User: The target is a bacterial molybdopterin synthase sulfur carrier subunit: MAVTVYIPTPFRRATGNRDRVTVAADDVGSLLDTLEQSYATLRGLVRNEHGEVHHHVNIFVNSEGIDALQGLKTPLQDGDEVTIIPALAGGGP
The starting antibody Fv is: VH: EVQLQQSGPELVQPGASVKISCKTSGYTFTLQRIHWVKQSHGKSLEWIGGINPANGRTSYKQSFKDKATLTVDKSSSTAYMELNSLTSEDSAVYYCATSFMDYWGQGTLVTVSA VL: DILLTQSPAILSVSPGERVSFSCRASQSSKNLLHWFQQRINGSPRLLIEYIAFAQSGIPSRFSGSGSGTDFTLTINSVESEDIADYYCQQPKGNKYTFGSGTKLEIK

This is the structural model for those sequences.
Amino acid sequence: MAVTVYIPTPFRRATGNRDRVTVAADDVGSLLDTLEQSYATLRGLVRNEHGEVHHHVNIFVNSEGIDALQGLKTPLQDGDEVTIIPALAGGGP
Amino acid sequence: EVQLQQSGPELVQPGASVKISCKTSGYTFTLQRIHWVKQSHGKSLEWIGGINPANGRTSYKQSFKDKATLTVDKSSSTAYMELNSLTSEDSAVYYCATSFMDYWGQGTLVTVSA
Amino acid sequence: DILLTQSPAILSVSPGERVSFSCRASQSSKNLLHWFQQRINGSPRLLIEYIAFAQSGIPSRFSGSGSGTDFTLTINSVESEDIADYYCQQPKGNKYTFGSGTKLEIK
Repeated sequence: MAVTVYIPTPFRRATGNRDRVTVAADDVGSLLDTLEQSYATLRGLVRNEHGEVHHHVNIFVNSEGIDALQGLKTPLQDGDEVTIIPALAGGGP
Repeated sequence: EVQLQQSGPELVQPGASVKISCKTSGYTFTLQRIHWVKQSHGKSLEWIGGINPANGRTSYKQSFKDKATLTVDKSSSTAYMELNSLTSEDSAVYYCATSFMDYWGQGTLVTVSA
Repeated sequence: DILLTQSPAILSVSPGERVSFSCRASQSSKNLLHWFQQRINGSPRLLIEYIAFAQSGIPSRFSGSGSGTDFTLTINSVESEDIADYYCQQPKGNKYTFGSGTKLEIK
């Protein structure tokens, strides 16, 4: 599945200053695995050492938070929109 | 560069239908949704609906479910919105926009005249 | 469905003044609140996304803040080019809602 991932400013240095990345993935967990393989500097920024998404990071699929979906097992389809952003008021001040 | 080019202005009679086009370029058409937005003269923006070009799935604001029909043509990278049973309340500028609404078409003026 | 209430409907300020636009949502959606600018005869333009992240090319005088259901767009020092309508927008799932808008006028 080809998915567009929006990379907000706080993480953009880790992805070579790209605001969008196309990723082939079947679910959110495999999407994150692929991103971390492609951008080693993302390791630890989104997920902790146990593979859990940090409490200060939100992941949205089609504008719905993955906590309200199937978490890391949320399935992805072609044309899905994934956003990875800080959880506080736009990453806090 | 991402561009959304909309069809030209329409002058139509009440009760007729109109079909507006939104031709996209500068990105892979099936990777982003296309949204449609209405703006009546001097009024706010109103989301109509969106379509996923990869699978044709649509979502609509409830008030537009019986008014608007969204379709796509993958081969031409073009999205369409058809408005049916037009009344003067449908006179507006209609915009198309990409998934994150960071790219917008120039707008299509629809005028429904008595 | 989400309701977004913007206030006031019209702001009239002098150049160089600080101005703030209010947006109140009927439901919280975490960071999902965006701000758009629309100049006369122009298409809407995304200014601020996810409450506080400015789009590339947006002047630094624009900032966004808020949490829960109360959000603010701020222009620290208004310039004549900022004459426009300003809308908040909140997506939820596959549906989207725009606020009622606030018109900025420069004296």
Where does it sit?

Model: It is modelled across the target strands bearing Y6, R20, F60, E81 and T83, and the loops around S63, D78 and L88. Every structure here, and every verdict on whether an edit helps binding, comes from computation rather than measurement. Numbering is sequential along each chain. Binder residues carry VH or VL, and unlabelled residues are the target's.

User: What does VL N31->Q do?

Model: It is predicted to be beneficial and becomes the current lead. The glutamine, in CDR-L1, keeps asparagine's hydrogen bonds to N58 and the P86 backbone and also rests against L88, as VL A52 now does. The extra methylene probably adds nonpolar contact without sacrificing the amide's partners.

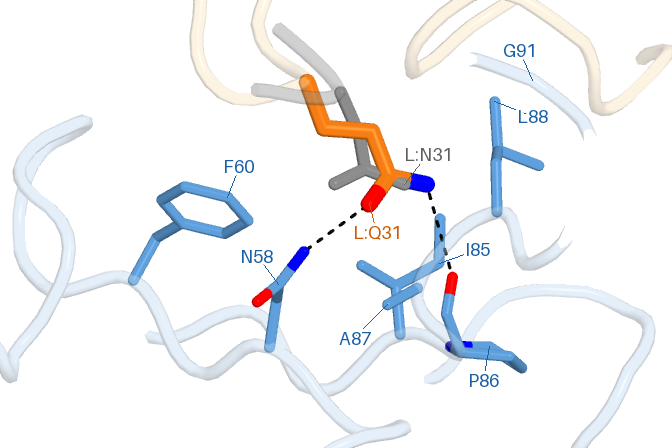
VL N31->Q near N58, P86 and L88, with the old side chain gray, the new one orange and target residues blue. In every panel, a dashed line is a polar contact in that particular model; the text follows the consensus of the predictions, so the two can differ.

User: How about VL K30->N/VL F53->Y?

Model: The pair is predicted to be neutral, so the current lead stays. The tyrosine's added hydrogen bond to the P86 backbone may offset the loss of salt bridges from VL K30 to D67 and VL K92 to E64.

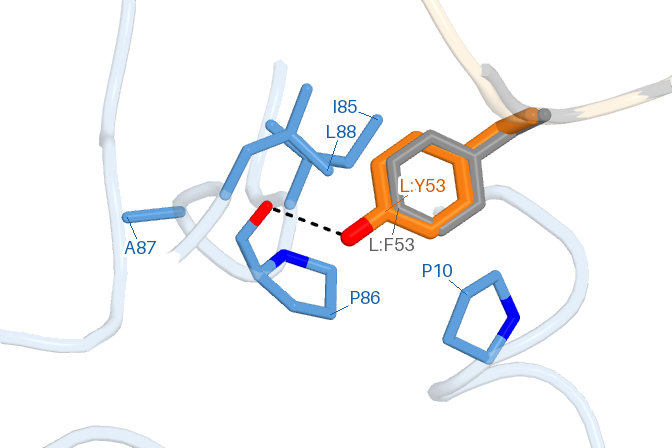
VL F53->Y beside P10, I85, P86 and L88.

User: And VH Q32->M/VL Y50->F?

Model: This ranks better, and both edits carry forward. VH M32 lies against R20 where glutamine made a hydrogen bond. VL F50, in CDR-L2, gives up the T83 hydrogen bond and F60 contact but still covers Y6, T83 and I85. Nonpolar groups may suit these surfaces, though neither edit is isolated.

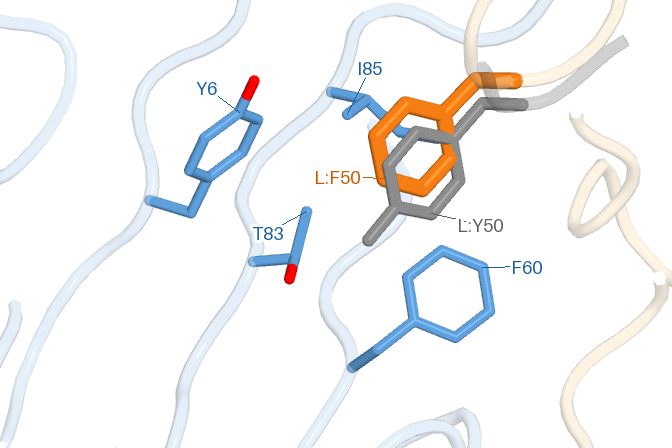
VL Y50->F among Y6, F60, T83 and I85.

User: What comes of VH R57->N/VH S99->Q/VH F100->E?

Model: The prediction is neutral, and none is kept. Hydrogen bonds from VH 57 to Q77 and from VH 99 to R20 and E81 disappear, while VH E100 brings a negative charge close to E81. That looks costly, so the contacts don't explain the tie.

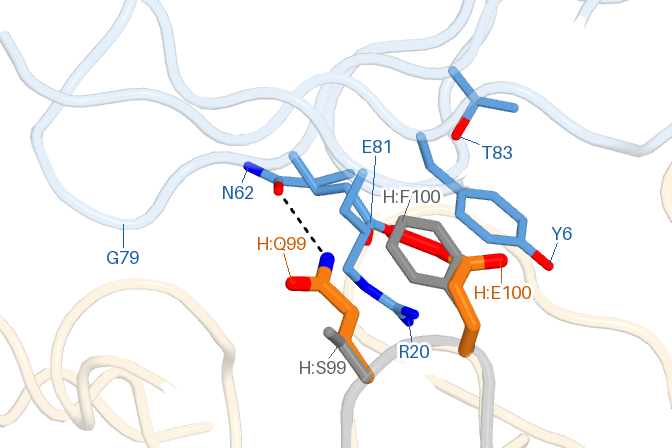
VH S99->Q/VH F100->E near Y6, R20 and E81.

User: What about VL Q55->E alone?

Model: It ranks level with the current lead and is not adopted. Amide and carboxylate both hydrogen-bond to Y6, so the added charge seems to matter little.

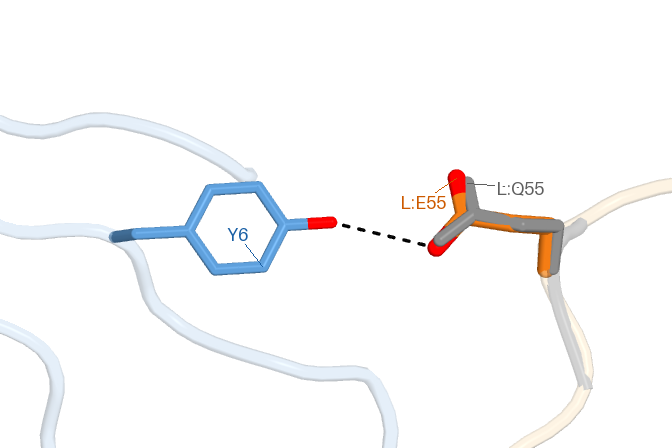
VL Q55->E next to Y6.

User: How does VH N52->T/VH Y103->L/VL G93->Y fare?

Model: It ranks worse and is dropped. The threonine lacks asparagine's hydrogen bond to the D78 backbone, and the leucine leaves D19 and R20, which VH Y103 only grazed. VL 93 keeps its backbone bond to E64. VH M32 and VH S99 also lose hold of R20, so the cost may be spread around.

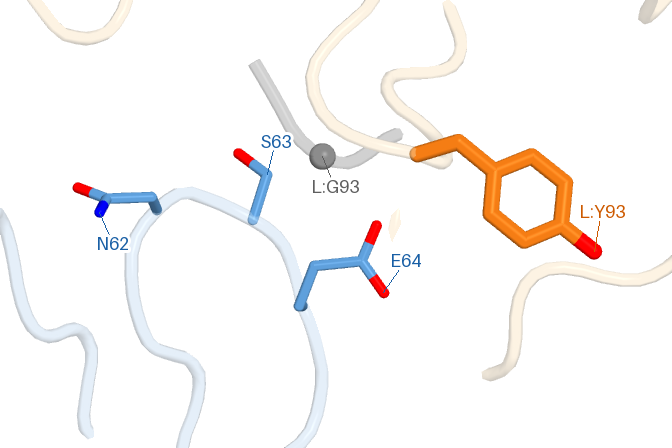
VL G93->Y by N62, S63 and E64.

User: And VH R33->Q/VH T98->Q/VL L32->S?

Model: The set is predicted to be deleterious, leaving the current lead in place. VH Q33 still bonds to N62 and E81 but cannot form arginine's salt bridge with D80. The small VL S32 hardly reaches F60 and S63, which leucine covers. A new hydrogen bond from VH Q98 to R20 apparently does not compensate.

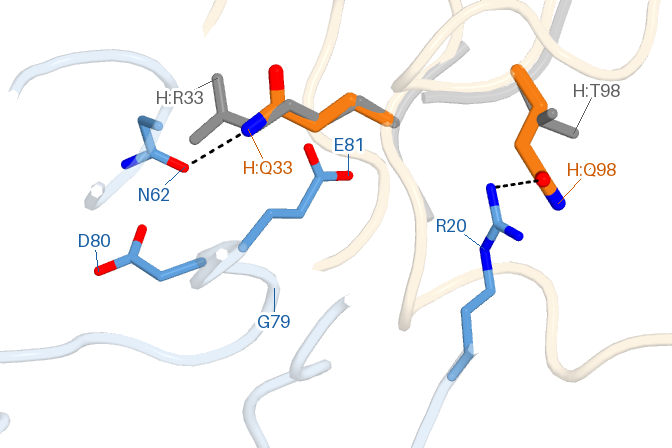
VH R33->Q/VH T98->Q near R20, N62, D80 and E81.

User: What happens with VH F100->I/VL K30->E/VL I51->L?

Model: The ranking is essentially unchanged, so nothing is kept. VH I100 holds Y6 but loses E81, and VL L51 meets L88 as isoleucine does. Reversing the charge at VL 30 removes its F60 contact and D67 salt bridge, again suggesting that this bridge is dispensable.

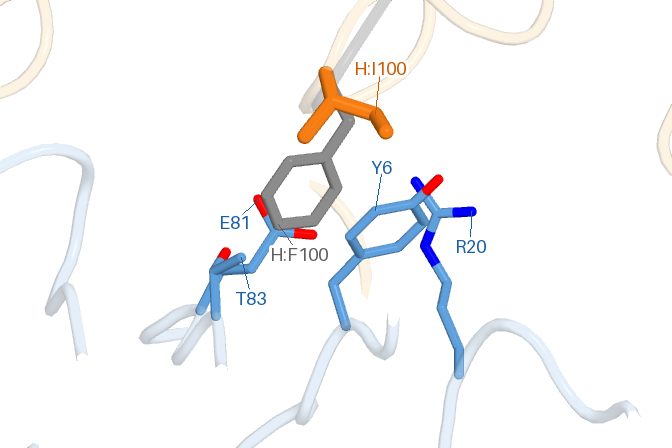
VH F100->I near Y6 and E81.

User: What about VL Q31->N/VL F50->Y/VL A54->P?

Model: These rank worse and are discarded. The shorter VL N31 retains its hydrogen bonds but loses I85, A87 and L88, consistent with the first step. VL Y50 regains the T83 hydrogen bond while losing Y6, and VL P54 adds a backbone bond to T9. The lost packing probably outweighs those polar gains.

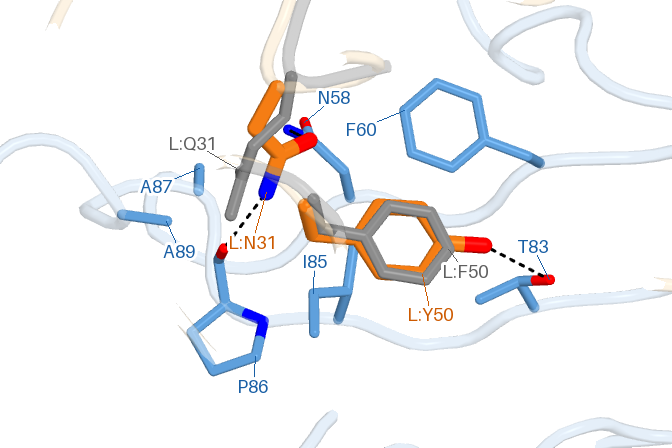
VL Q31->N/VL F50->Y around N58, T83, I85 and P86.

User: And VL F53->L/VL A54->I/VL K92->P?

Model: A deleterious effect is predicted, and the current lead stands. VL L53 touches P8 and P10, whereas phenylalanine spans P10, P86 and L88. The other two positions have little target contact before or after. Losing the ring is a plausible cause, since aromatics stack well on prolines, though isoleucine or proline could also strain their loops.

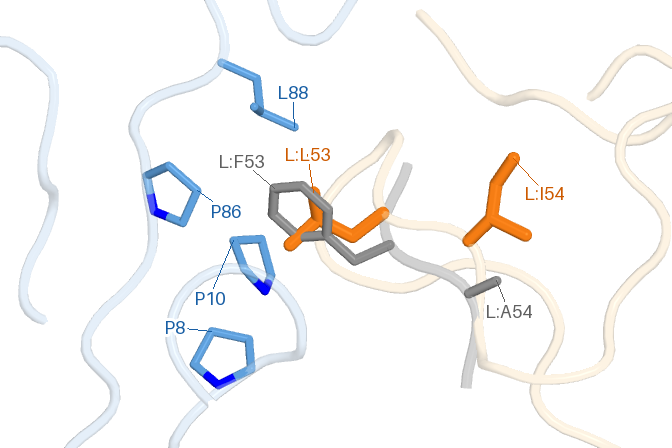
VL F53->L/VL A54->I near P8, P10, P86 and L88.

User: How does VH R33->G/VL F50->Y do?

Model: It comes out neutral and is not carried forward. Glycine keeps only the backbone bond to E81, losing arginine's links to N62 and D80. The tyrosine adds P8, F60 and a hydrogen bond to T83. Either the effects cancel or the arginine matters less than its contacts suggest.

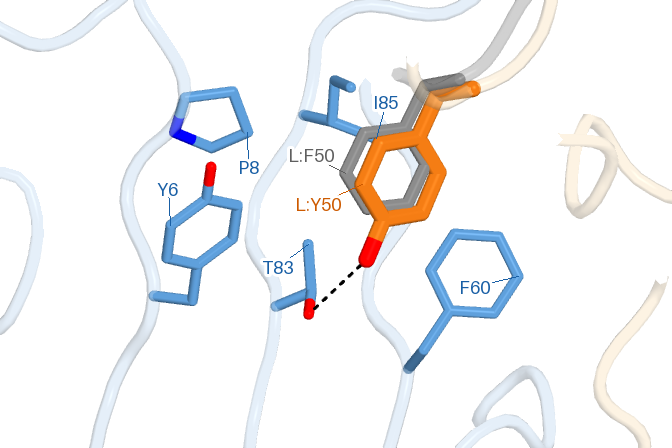
VL F50->Y among Y6, P8, F60, T83 and I85.

User: What about VH N55->T/VL Q31->I/VL Q55->A?

Model: This ranks about even, so the current lead remains. VL I31 exchanges the hydrogen bonds to N58 and P86 for nonpolar contact with N58, F60 and I85. VL A55 loses the Y6 bond, and VH 55 only skims the target either way. Packing may partly substitute for polar bonds at VL 31.

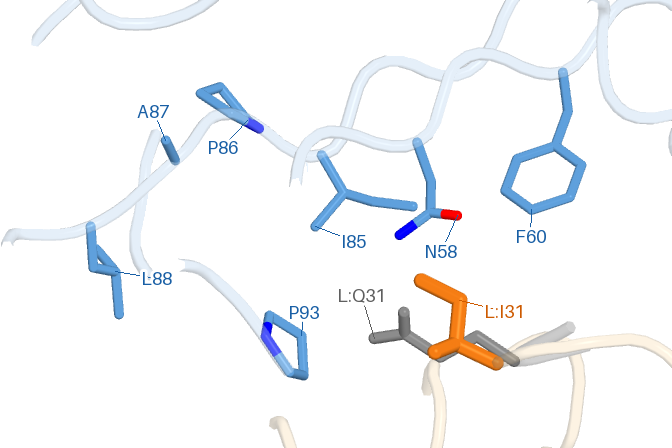
VL Q31->I by N58, F60, I85 and P86.

User: And VH A54->L/VL S29->A/VL Q55->E?

Model: Together they are predicted to be beneficial, giving a new current lead. VH L54, in CDR-H2, sits against D78 as alanine did. Nearby, VH R33 and VH N52 gain hydrogen bonds to the G79 backbone and VH N55 to that of D78, although the D80 salt bridge goes. VL 29 makes no lasting contact, and VL E55, neutral alone earlier, now only brushes Y6. A better fit to the D78 loop is plausible but not isolated.

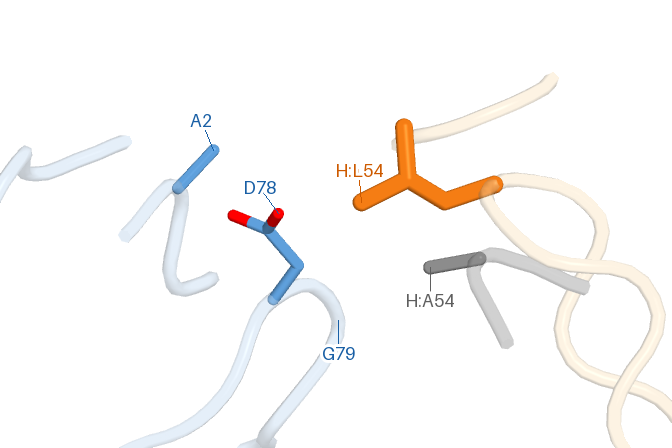
VH A54->L beside D78 and G79.

User: What does VH F100->Y/VL L32->P/VL A52->L do?

Model: It ranks worse and is set aside. VH Y100 adds a hydrogen bond to T83, but VL P32 loses S63 and VL L52 meets A89 instead of L88. The unedited VL Q31 loses N58, P86 and L88, perhaps because the adjacent proline or the bulkier leucine displaces it.

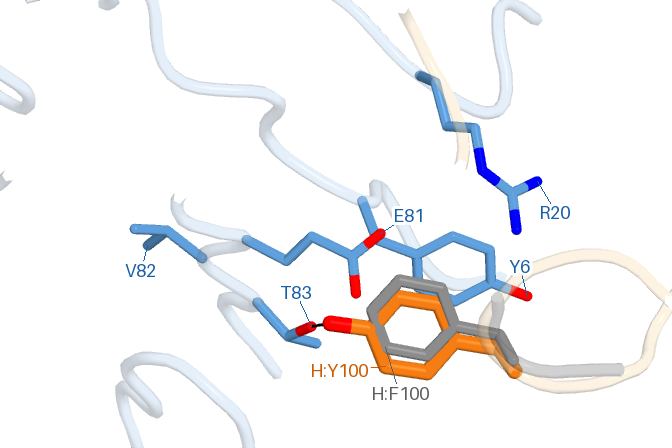
VH F100->Y near Y6, E81 and T83.

User: How about VH L31->I/VL L33->F/VL P91->D?

Model: The combination ranks better and takes over as the current lead. VL D91, in CDR-L3, hydrogen-bonds to S63, which proline hardly reached, and VL N94 gains a bond to it too, while the salt bridge from VL K92 to E64 is lost. VH 31 keeps its backbone bond to T4, and VL 33 stays off the target. Satisfying S63 is the likeliest benefit, though the credit cannot be separated.

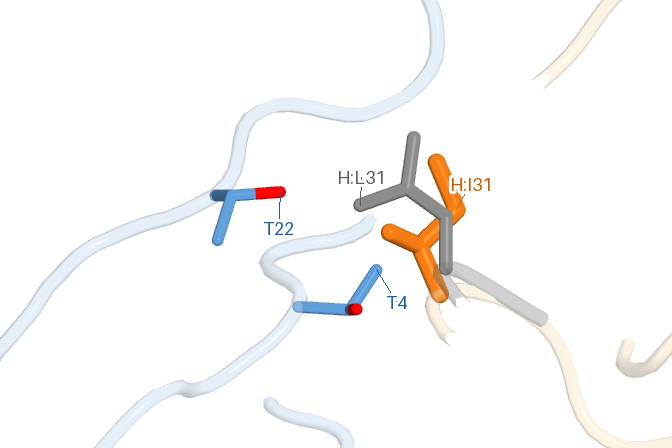
VH L31->I near T4 and T22.

User: And VH L54->A/VL Q31->I/VL F50->Y?

Model: The prediction is deleterious, so none is retained. VH A54 falls away from D78, and VL I31 gains F60 but loses L88 and its hydrogen bonds. VL Y50 covers the same residues as phenylalanine, with no hydrogen bond for its hydroxyl. Both VL edits appeared in neutral steps, so the cost may come from VH 54 or the combination.

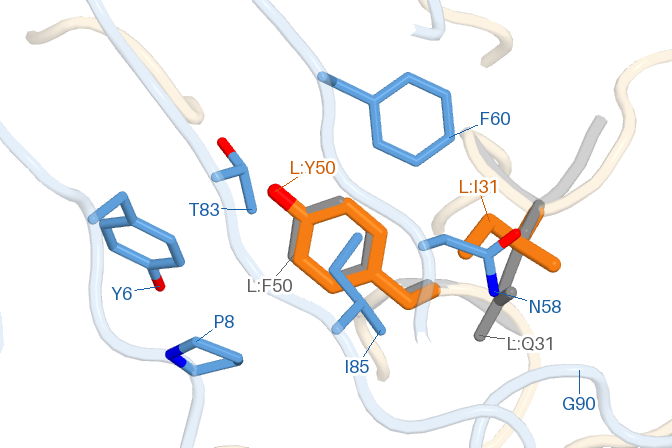
VL Q31->I/VL F50->Y around Y6, N58, F60, T83 and I85.

User: What about VH D102->S/VH Y103->L?

Model: This pair ranks worse and is left out. In CDR-H3, serine reduces the R20 salt bridge to a hydrogen bond, though it removes a like charge near D19. Leucine cannot make tyrosine's hydrogen bond to D19. Either loss could be responsible.

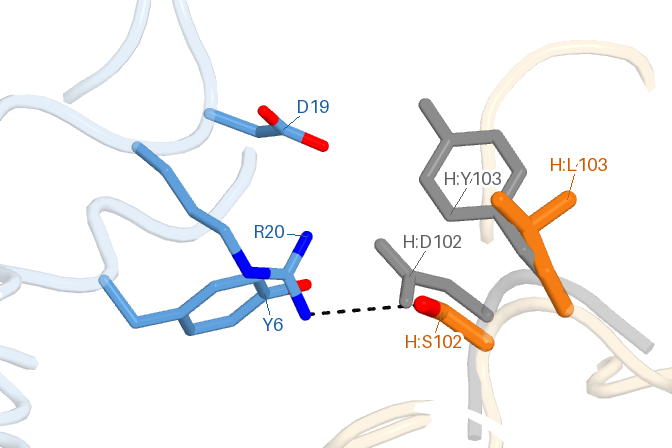
VH D102->S/VH Y103->L near D19 and R20.

User: And VH D102->S/VL Q31->R/VL A54->G?

Model: It is predicted to be neutral, and the current lead holds. VL R31 preserves glutamine's hydrogen bonds and packing and adds F60, while VL G54 keeps the backbone bond to T9. VH S102 again hydrogen-bonds to R20. Its tolerance here points to VH Y103->L as the previous step's problem, unless the other edits mask a cost.

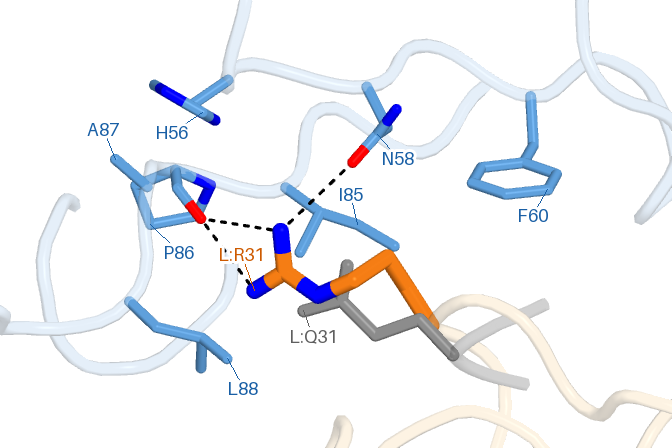
VL Q31->R among N58, F60, I85, P86 and L88.

User: Which design is best overall?

Model: The current lead ranks far better than the start, with a confidently predicted interface. It carries VH L31->I/VH Q32->M/VH A54->L and VL S29->A/VL N31->Q/VL L33->F/VL Y50->F/VL Q55->E/VL P91->D.
Its sequence is: VH: EVQLQQSGPELVQPGASVKISCKTSGYTFTIMRIHWVKQSHGKSLEWIGGINPLNGRTSYKQSFKDKATLTVDKSSSTAYMELNSLTSEDSAVYYCATSFMDYWGQGTLVTVSA VL: DILLTQSPAILSVSPGERVSFSCRASQSAKQLFHWFQQRINGSPRLLIEFIAFAESGIPSRFSGSGSGTDFTLTINSVESEDIADYYCQQDKGNKYTFGSGTKLEIK

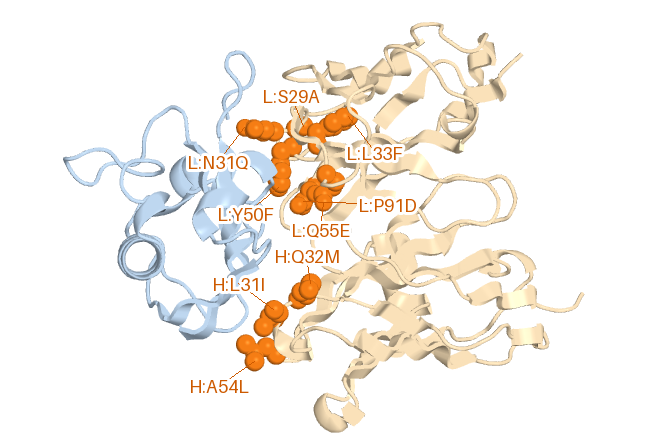
The final complex, with the target pale blue, the binder pale orange and side chains that differ from the start as orange spheres.

User: What does this target want from a binder?

Model: The predictions favor a long side chain with a polar tip at VL 31, bonding to N58 and the P86 backbone while lying against I85 and L88. Glutamine there is the only gain traced to a single edit, and arginine appears tolerated.

The other preferences are inferred from combined edits. Aromatic rings suit VL 50, over Y6, T83 and I85, and VL 53, between P10 and P86. Nonpolar side chains suit VL 32 at F60, VH 32 at R20 and VH 54 at D78. Polar partners are favored for S63, from aspartate at VL 91, and for D19, from tyrosine at VH 103.

The predictions argue against shortening VL 31 to asparagine, serine or proline at VL 32, and leucine at VL 53 or VH 103. Salt bridges to D67, E64 and D80 appear expendable, and an extra hydrogen bond is not expected to help much if it costs packing nearby.